User: Which surface of the target does this antibody Fv cover? The target is a DRBM domain-containing protein from Suillineae, possibly just one domain of it.

Target: MPPSEHYRMGLNNLLQRRYGAGAANHLRWESFRTGTDHFPTWTFIAYVDGFEYGRGCGRDQGTAKEVAAEGTLSQLRRQWGHLF

Starting design: VH: EVQLQQSGPELVQPGASVKISCKTSGYSSDEDSIHWVKQSHGKSLEWIGGIIYLLGITSYKQSFKDKATLTVDKSSSTAYMELNSLTSEDSAVYYCATDLPAYWGQGTLVTVSA VL: DILLTQSPAILSVSPGERVSFSCRASQSVSKSLHWFQQRINGSPRLLIEYATTLASGIPSRFSGSGSGTDFTLTINSVESEDIADYYCQQRYTSVSTFGSGTKLEIK

Modelled complex:
């Protein structure tokens, strides 16, 4: 069974460890739908302090957001890996 | 204490390029981003772009995507902005700054002679 | 790009008065709105980050409020050293923007 918010939870936890109570101020999501009416594609983009750290696509919003969160988490771990 | 030291003023001819440096000290570059800001004489601040020091991820204002190129040299703790194809409209003071908490360089005056 | 509208362009007040600076965003920037001071011939200096958080070393007479589209910077009791230009900046989207600034004059 797929963890529907596994990477989003990891991302939120990492941001909480880095920034504490203000962590929510550092993360922003953008989303949009493209494709045909029959085969829509959702795209989610994660911004950390205004920089695009990850994006993901999927047939539904949850899948797209998880792909974006996975990439974002990976990049932040590379950037802050020595801190955690 | 965090310090950002920018390269000195530049007087250049139209059509030339210039590369401004911004050397940082007193902080860990792996936690930070460097932003560049233009201020024409008597005008407000205009964000040019930013770069994540460790990752090289950039973001640019659309009007500067073909004008400015941001790079970093991790070994010397120095960020660079190259401005190409200079015109009189590019004459300004250019600042570098860290992300938040924002520490700013002293500014670099670029004057493009007519 | 998100437009930040600062008003008024010039504020003229007496020492000791309370003054407020307005910044309006063309769309929500949540709390990703920051305030800067720039004295004549100086570099900008961060005053308030994330709408309400006072930056390190900034006097407590400065405060910030707001979220979304409407933001306010307040100086409780203006001092002569506060003569400067004041700018808001959003870092909500990948393309940051600054407001046009408000000049503070002391009578």
């Amino acid at each position: 069974m797929p963890p529907s918010e596994h990477y989003r939870m990891g991302l939120n936890n990492l941001l909480q460890r880095r920034y504490g109570a203000g962590a929510a101020n550092h993360l922003r999501w953008e989303s949009f739908r493209t494709g045909t009416d029959h085969f829509p594609t959702w795209t989610f983009i994660a911004y950390v302090d205004g920089f695009e750290y990850g994006r993901g696509c999927g047939r539904d919003q949850g899948t797209a957001k998880e792909v974006a969160a996975e990439g974002t988490l990976s990049q932040l771990r590379r950037q802050w890996g020595h801190l955690f | 204490e965090v310090q950002l030291q920018q390269s000195g003023p530049e007087l250049v001819q139209p059509g030339a390029s210039v590369k401004i440096s911004c050397k940082t000290s007193g902080y860990s570059s792996d936690e930070d981003s460097i932003h560049w800001v233009k201020q024409s004489h008597g005008k407000s601040l205009e964000w040019i772009g930013g770069i994540i020091y460790l990752l090289g991820i950039t973001s640019y204002k659309q009007s500067f995507k073909d004008k400015a190129t941001l790079t970093v040299d991790k070994s010397s703790s120095t960020a660079y902005m190259e401005l190409n194809s200079l015109t009189s409209e590019d004459s300004a003071v250019y600042y570098c700054a860290t992300d938040l908490p924002a520490y700013w360089g002293q500014g670099t005056l670029v004057t493009v002679s007519a | 790009d998100i437009l930040l509208t600062q008003s008024p362009a010039i504020l003229s007040v007496s020492p000791g008065e309370r003054v407020s600076f307005s910044c309006r965003a063309s769309q929500s920037v949540s709390k990703s709105l920051h305030w800067f001071q720039q004295r004549i011939n100086g570099s900008p200096r961060l005053l308030i980050e994330y709408a309400t958080t006072l930056a390190s070393g900034i006097p407590s007479r400065f405060s910030g409020s707001g979220s979304g589209t409407d933001f306010t910077l307040t100086i409780n009791s203006v001092e002569s050293e506060d003569i400067a230009d004041y700018y808001c900046q959003q870092r909500y989207t990948s393309v940051s923007t600054f407001g046009s600034g408000t000049k503070l004059e002391i009578k």

Model: It covers a strand surface bearing F51 and Y53 and the neighboring helical stretch from Q75 to L83, while the light chain reaches N25, R28 and Y47. Binder residues carry H: or L: for heavy or light chain, target residues have no prefix, and numbering runs sequentially along each chain. Every structure and binding verdict here is computed, not measured.

User: What does H:G50→A + H:L54→F do to the starting baseline?

Model: H:G50 grazes F51, and H:L54 rests against Q79, both from CDR-H2. The pair is predicted to diminish binding sharply. No reliable pose emerges; either larger side chain may crowd the interface.

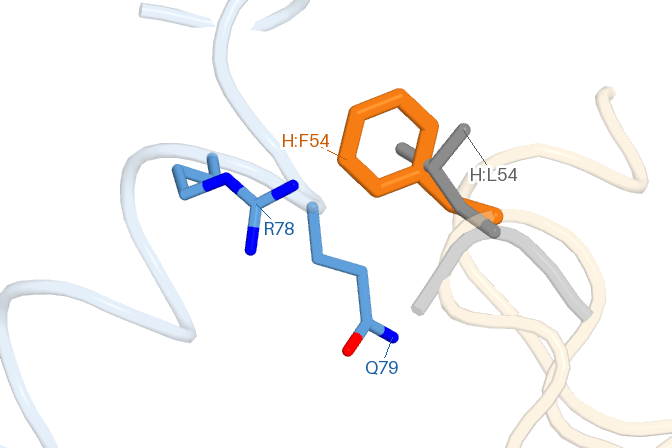
H:L54→F near R78 and Q79, with the old side chain gray, the new one orange and target residues blue. These views use one predicted model apiece and draw its polar contacts as dashes; the text follows the consensus of the predictions, so the two can differ.

User: And H:E31→G + H:I52→F?

Model: H:E31, in CDR-H1, lies against L83, while H:I52 meets both F51 and Y53. The modelled interaction gets much weaker, and the binder's placement is uncertain. Glycine may loosen the loop, or phenylalanine may not fit beside the two rings.

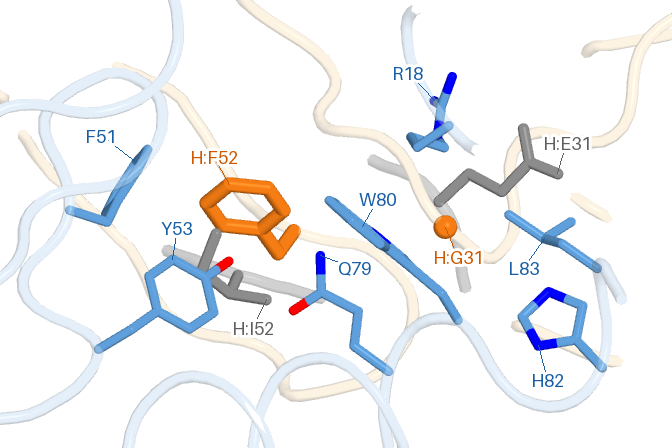
H:E31→G + H:I52→F, with target residues including F51, Y53 and L83.

User: What about H:D30→Q + H:I57→T + H:T58→S + H:S59→D?

Model: H:D30 brushes Q79 and H:T58 brushes F51. H:I57 covers F51 and Y53, and H:S59 touches F51. This is a far poorer predicted binder, with no dependable pose. Added polarity beside the aromatic patch is a plausible cost.

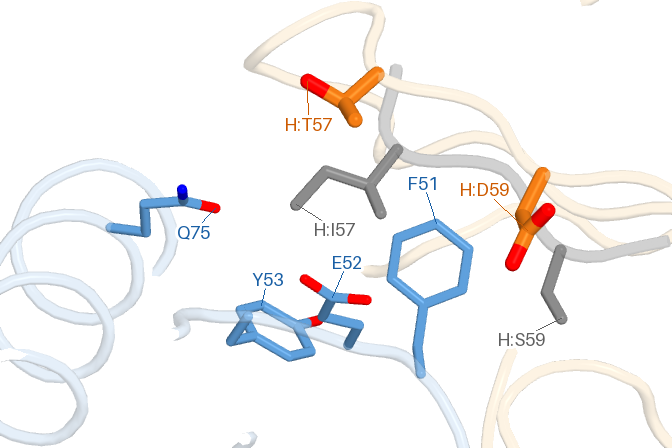
H:I57→T + H:S59→D near F51, E52 and Y53.

User: How does H:I52→V + L:T53→R fare?

Model: H:I52 sits against F51 and Y53; L:T53, in CDR-L2, has no lasting target contact. Together the edits are predicted to boost binding, and both enter the baseline. Valine keeps both aromatic contacts with one carbon fewer, perhaps fitting more easily. The arginine finds no stable partner, but its contribution cannot be excluded.

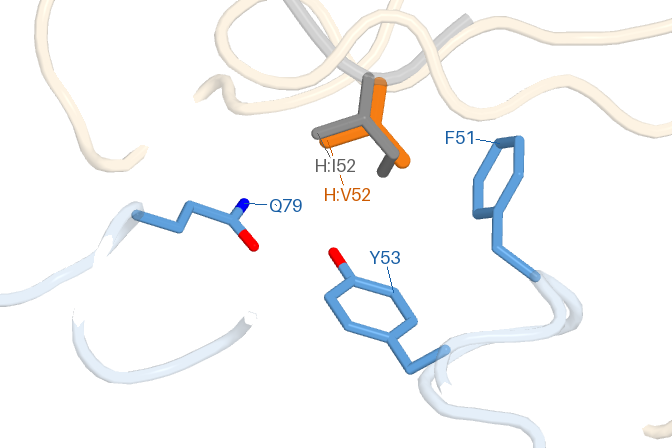
H:I52→V beside F51, Y53 and Q79.

User: What happens with H:S33→F + L:Y50→S?

Model: H:S33 touches F51, and L:Y50 lies against N25 and H26. The modelled interaction becomes far weaker, leaving no trustworthy pose. A ring may be too large at H:33, while serine probably gives up the broad surface at L:50.

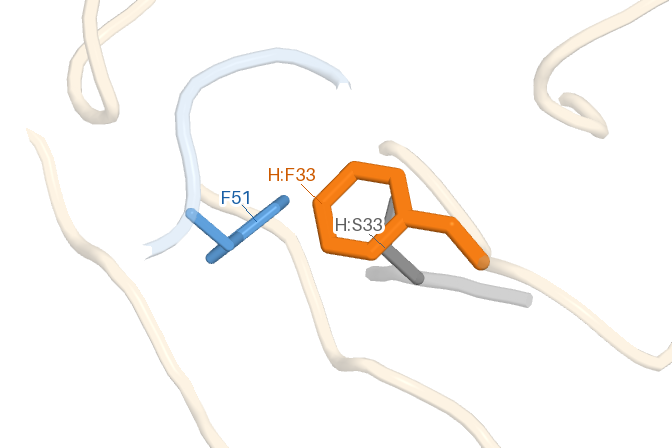
H:S33→F beside F51.

User: Would H:V52→Y + H:I57→W suit the target's rings?

Model: Both old residues contact F51 and Y53. The variant is a much poorer predicted binder and cannot be placed with confidence. Aromatic rings can stack, but need room that this patch may lack.

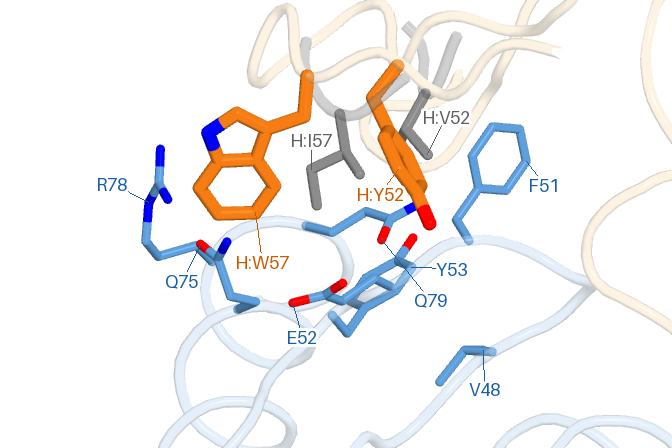
H:V52→Y + H:I57→W near F51 and Y53, laid onto the baseline's pose.

User: And H:D32→S + H:S33→M + L:Y50→D + L:S94→F?

Model: H:D32 hydrogen-bonds to Q79 and W80. H:S33 meets F51, L:Y50 meets N25 and H26, and L:S94, in CDR-L3, meets Y47. These edits are predicted to diminish binding greatly. No pose is convincing, and with a carboxylate and a ring removed and two small residues enlarged, there are several possible causes.

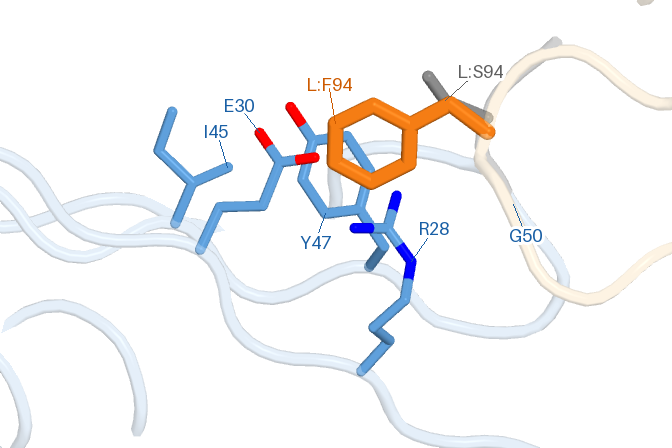
L:S94→F near R28 and Y47, laid onto the baseline's pose.

User: What comes of H:S33→N + H:L54→I?

Model: The serine touches F51 and the leucine Q79. Predicted binding is about unchanged, so the baseline stays. Both replacements keep those partners, and H:E31 gains contact with L83. Modest changes of size and shape appear tolerable here.

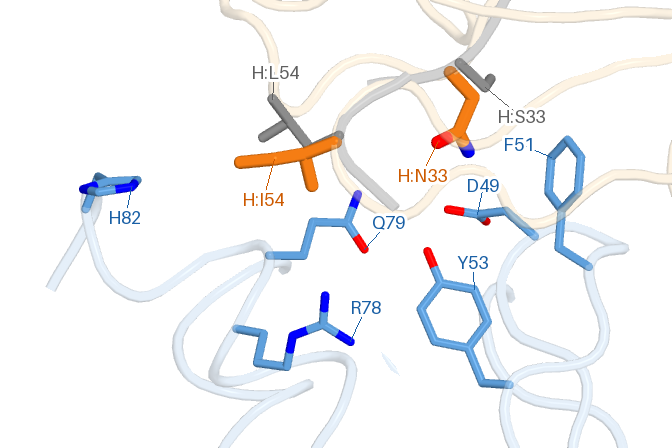
H:S33→N + H:L54→I, with target residues including F51 and Q79.

User: How about H:V52→Y + L:S94→Y?

Model: H:V52 rests on F51 and Y53, and L:S94 on Y47. The modelled interaction gets much weaker, without a settled pose. Crowding at H:52 would fit the earlier rounds, though the light-chain tyrosine could also interfere.

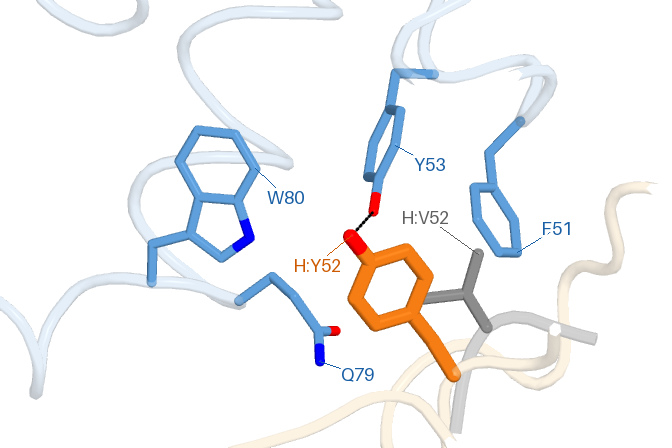
H:V52→Y near F51, Y53, Q79 and W80.

User: What does H:H35→L + H:T58→F do?

Model: H:H35, in CDR-H1, lies against F51, which H:T58 only skims. The result is a poorer predicted binder, and the baseline stands. Both positions keep much the same contact with F51, while H:E31 gains hydrogen bonds to Q79 and H82 and touches L83. These contacts do not explain the decline.

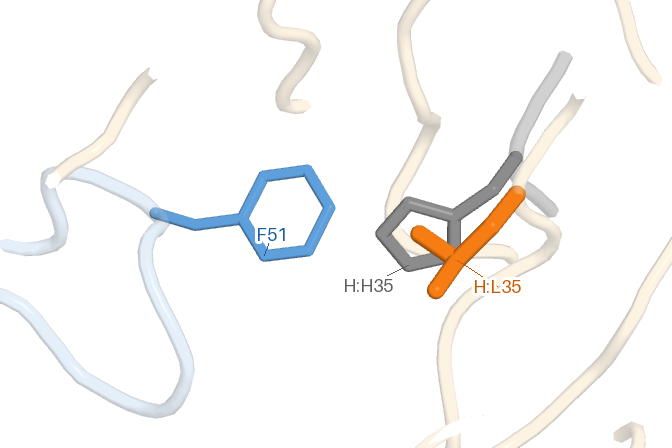
H:H35→L beside F51.

User: And H:H35→F + H:V52→Y?

Model: Both old residues contact F51, and the valine also reaches Y53. This pair is predicted to diminish binding steeply, and the pose is unresolved. Tyrosine at H:52 again looks suspect, although it never appears alone.

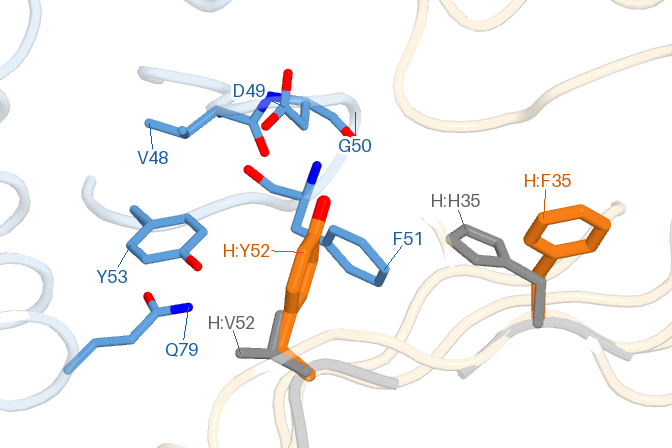
H:H35→F + H:V52→Y around F51 and Y53, laid onto the baseline's pose.

User: What about H:D30→L + H:D32→S + H:S33→Q + H:V52→I?

Model: In the baseline, H:D30 forms a salt bridge with R18, and H:D32 hydrogen-bonds to Q79 and W80. H:S33 touches F51, and H:V52 both F51 and Y53. The modelled interaction gets far weaker.

Both aspartate replacements lose their hold on the target, and H:52 and H:I57 lose Y53. Glutamine keeps F51 and hydrogen-bonds to the D49 backbone, and H:E31 gains L83, but these apparently cannot make up for the lost polar anchors and aromatic contacts.

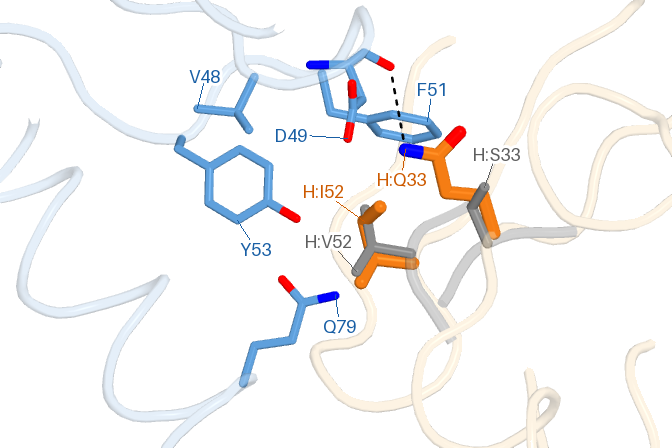
H:S33→Q + H:V52→I near D49, F51 and Y53.

User: How does H:V52→D + H:I57→L fare?

Model: The valine and isoleucine share F51 and Y53. This makes a far poorer predicted binder, with no credible placement. Burying a charge against aromatic rings is probably costly, though leucine's different branching may matter too.

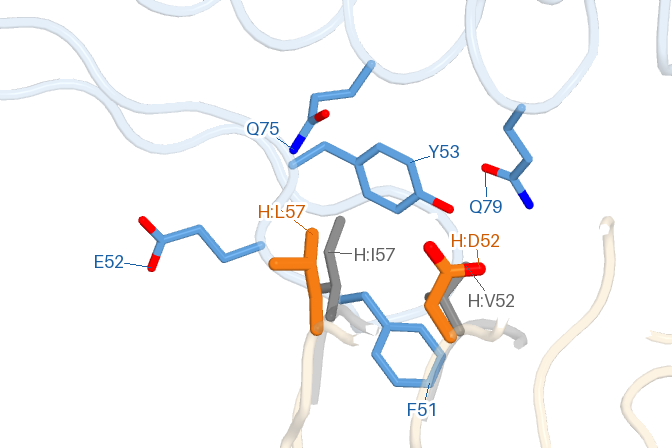
H:V52→D + H:I57→L near F51 and Y53, laid onto the baseline's pose.

User: What happens with H:G50→E + L:Y92→D?

Model: H:G50 grazes F51. L:Y92, in CDR-L3, lies along R28 and hydrogen-bonds to it through the backbone. The edits are predicted to diminish binding heavily. No firm pose shows whether aspartate pairs with R28. Losing the ring may hurt, and H:50 may lack room for a side chain.

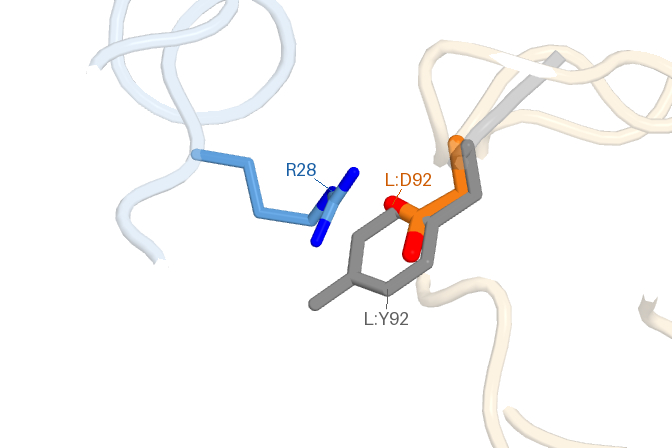
L:Y92→D beside R28, laid onto the baseline's pose.

User: And H:S29→D + H:S33→N + H:Y53→L + H:L54→I?

Model: H:S29 brushes R18 and L83, H:S33 touches F51, and H:L54 touches Q79. H:Y53 has no consistent partner. The modelled interaction gets stronger, and all four edits join the baseline.

H:D29 now rests against L83, H:N33 and H:I54 keep their partners, and H:L53 still makes no regular contact. Since the H:33 and H:54 edits are neutral as a pair, the gain likely involves H:D29, H:L53 or both. Extra negative charge near R18 could help, though H:D29 shows no salt bridge.

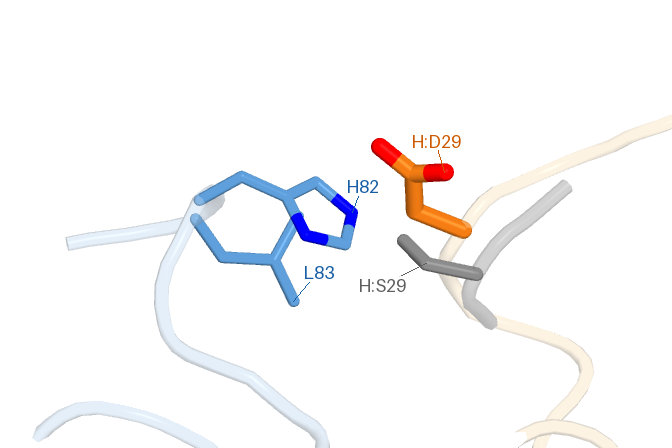
H:S29→D beside H82 and L83.

User: What does H:D29→Y + H:I57→R + H:D99→E + L:S94→D do?

Model: H:D29 contacts L83, H:I57 covers F51 and Y53, and L:S94 touches Y47. H:D99, in CDR-H3, sits near the similarly charged D49. The variant is a much poorer predicted binder.

Salt bridges form from H:R57 to E52 and from L:D94 to R28, but the pose shifts. The old contacts of H:29, H:57 and L:94 vanish, H:D32 loses R18, Q79 and W80, and H:E99 remains near D49. The new charge pairs seem a poor trade for the original fit.

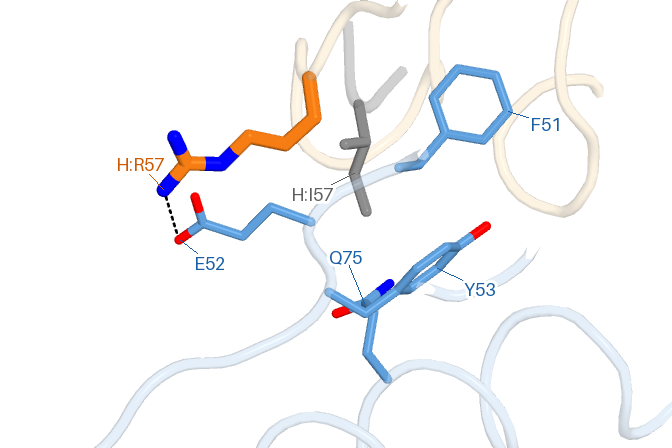
H:I57→R near F51, E52 and Y53.

User: How about H:I34→M + L:Y50→W?

Model: H:I34, in CDR-H1, makes no sustained target contact, and L:Y50 now lies against N25. This is a better predicted binder, so both edits pass into the baseline. Tryptophan keeps N25, perhaps covering it more fully. Methionine stays off the target but might support its loop, so the credit cannot be divided.

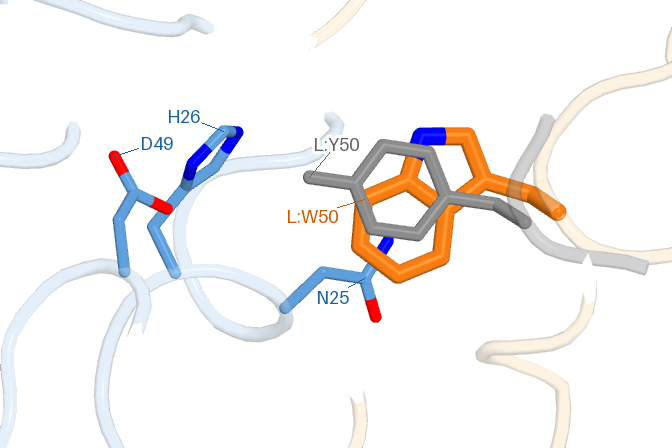
L:Y50→W near N25, H26 and D49.

User: And H:V52→W + H:S59→L?

Model: Both old residues touch F51, with the valine also against Y53. The modelled interaction gets far weaker, and no pose is dependable. Extra bulk around F51 is again the likely problem.

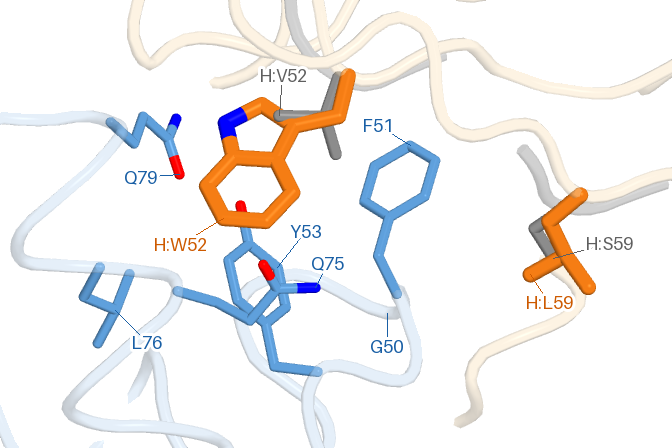
H:V52→W + H:S59→L near F51 and Y53, laid onto the baseline's pose.

User: Which design comes out best overall?

Model: The baseline carrying H:S29→D + H:S33→N + H:I34→M + H:I52→V + H:Y53→L + H:L54→I + L:Y50→W + L:T53→R. It is a far better predicted binder than the start, with a confidently modelled interface.

Final design: VH: EVQLQQSGPELVQPGASVKISCKTSGYSDDEDNMHWVKQSHGKSLEWIGGIVLILGITSYKQSFKDKATLTVDKSSSTAYMELNSLTSEDSAVYYCATDLPAYWGQGTLVTVSA VL: DILLTQSPAILSVSPGERVSFSCRASQSVSKSLHWFQQRINGSPRLLIEWATRLASGIPSRFSGSGSGTDFTLTINSVESEDIADYYCQQRYTSVSTFGSGTKLEIK

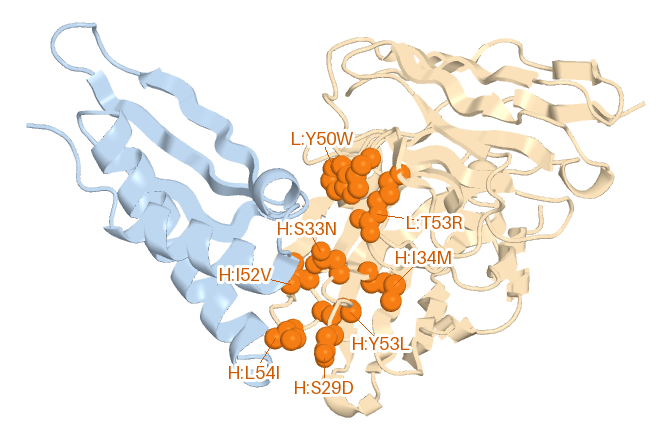
The whole final complex, with the target pale blue, the binder pale orange and side chains that differ from the start as orange spheres.

User: What does this target want from a binder?

Model: The predictions favor compact, nonpolar side chains against F51 and Y53, namely H:V52 and H:I57, surrounded by H:N33, H:H35, H:G50 and H:S59. Aliphatic H:I54 meets Q79, and H:L55, never edited, spans Y53, Q75, R78 and Q79.

They also favor an acidic CDR-H1. H:D30 and H:D32 form salt bridges with R18, H:D32 hydrogen-bonds to Y19, Q79 and W80, and H:D29 rests on L83. On the light chain, they favor aromatic L:W50 at N25 and L:Y92 at R28, with small L:S94 at Y47.

They disfavor rings or charge at H:52, side chains larger than asparagine at H:33, loss of the anchoring aspartates, and salt bridges gained at the expense of the aromatic patch. Because every round combines edits, each single-position preference remains an inference.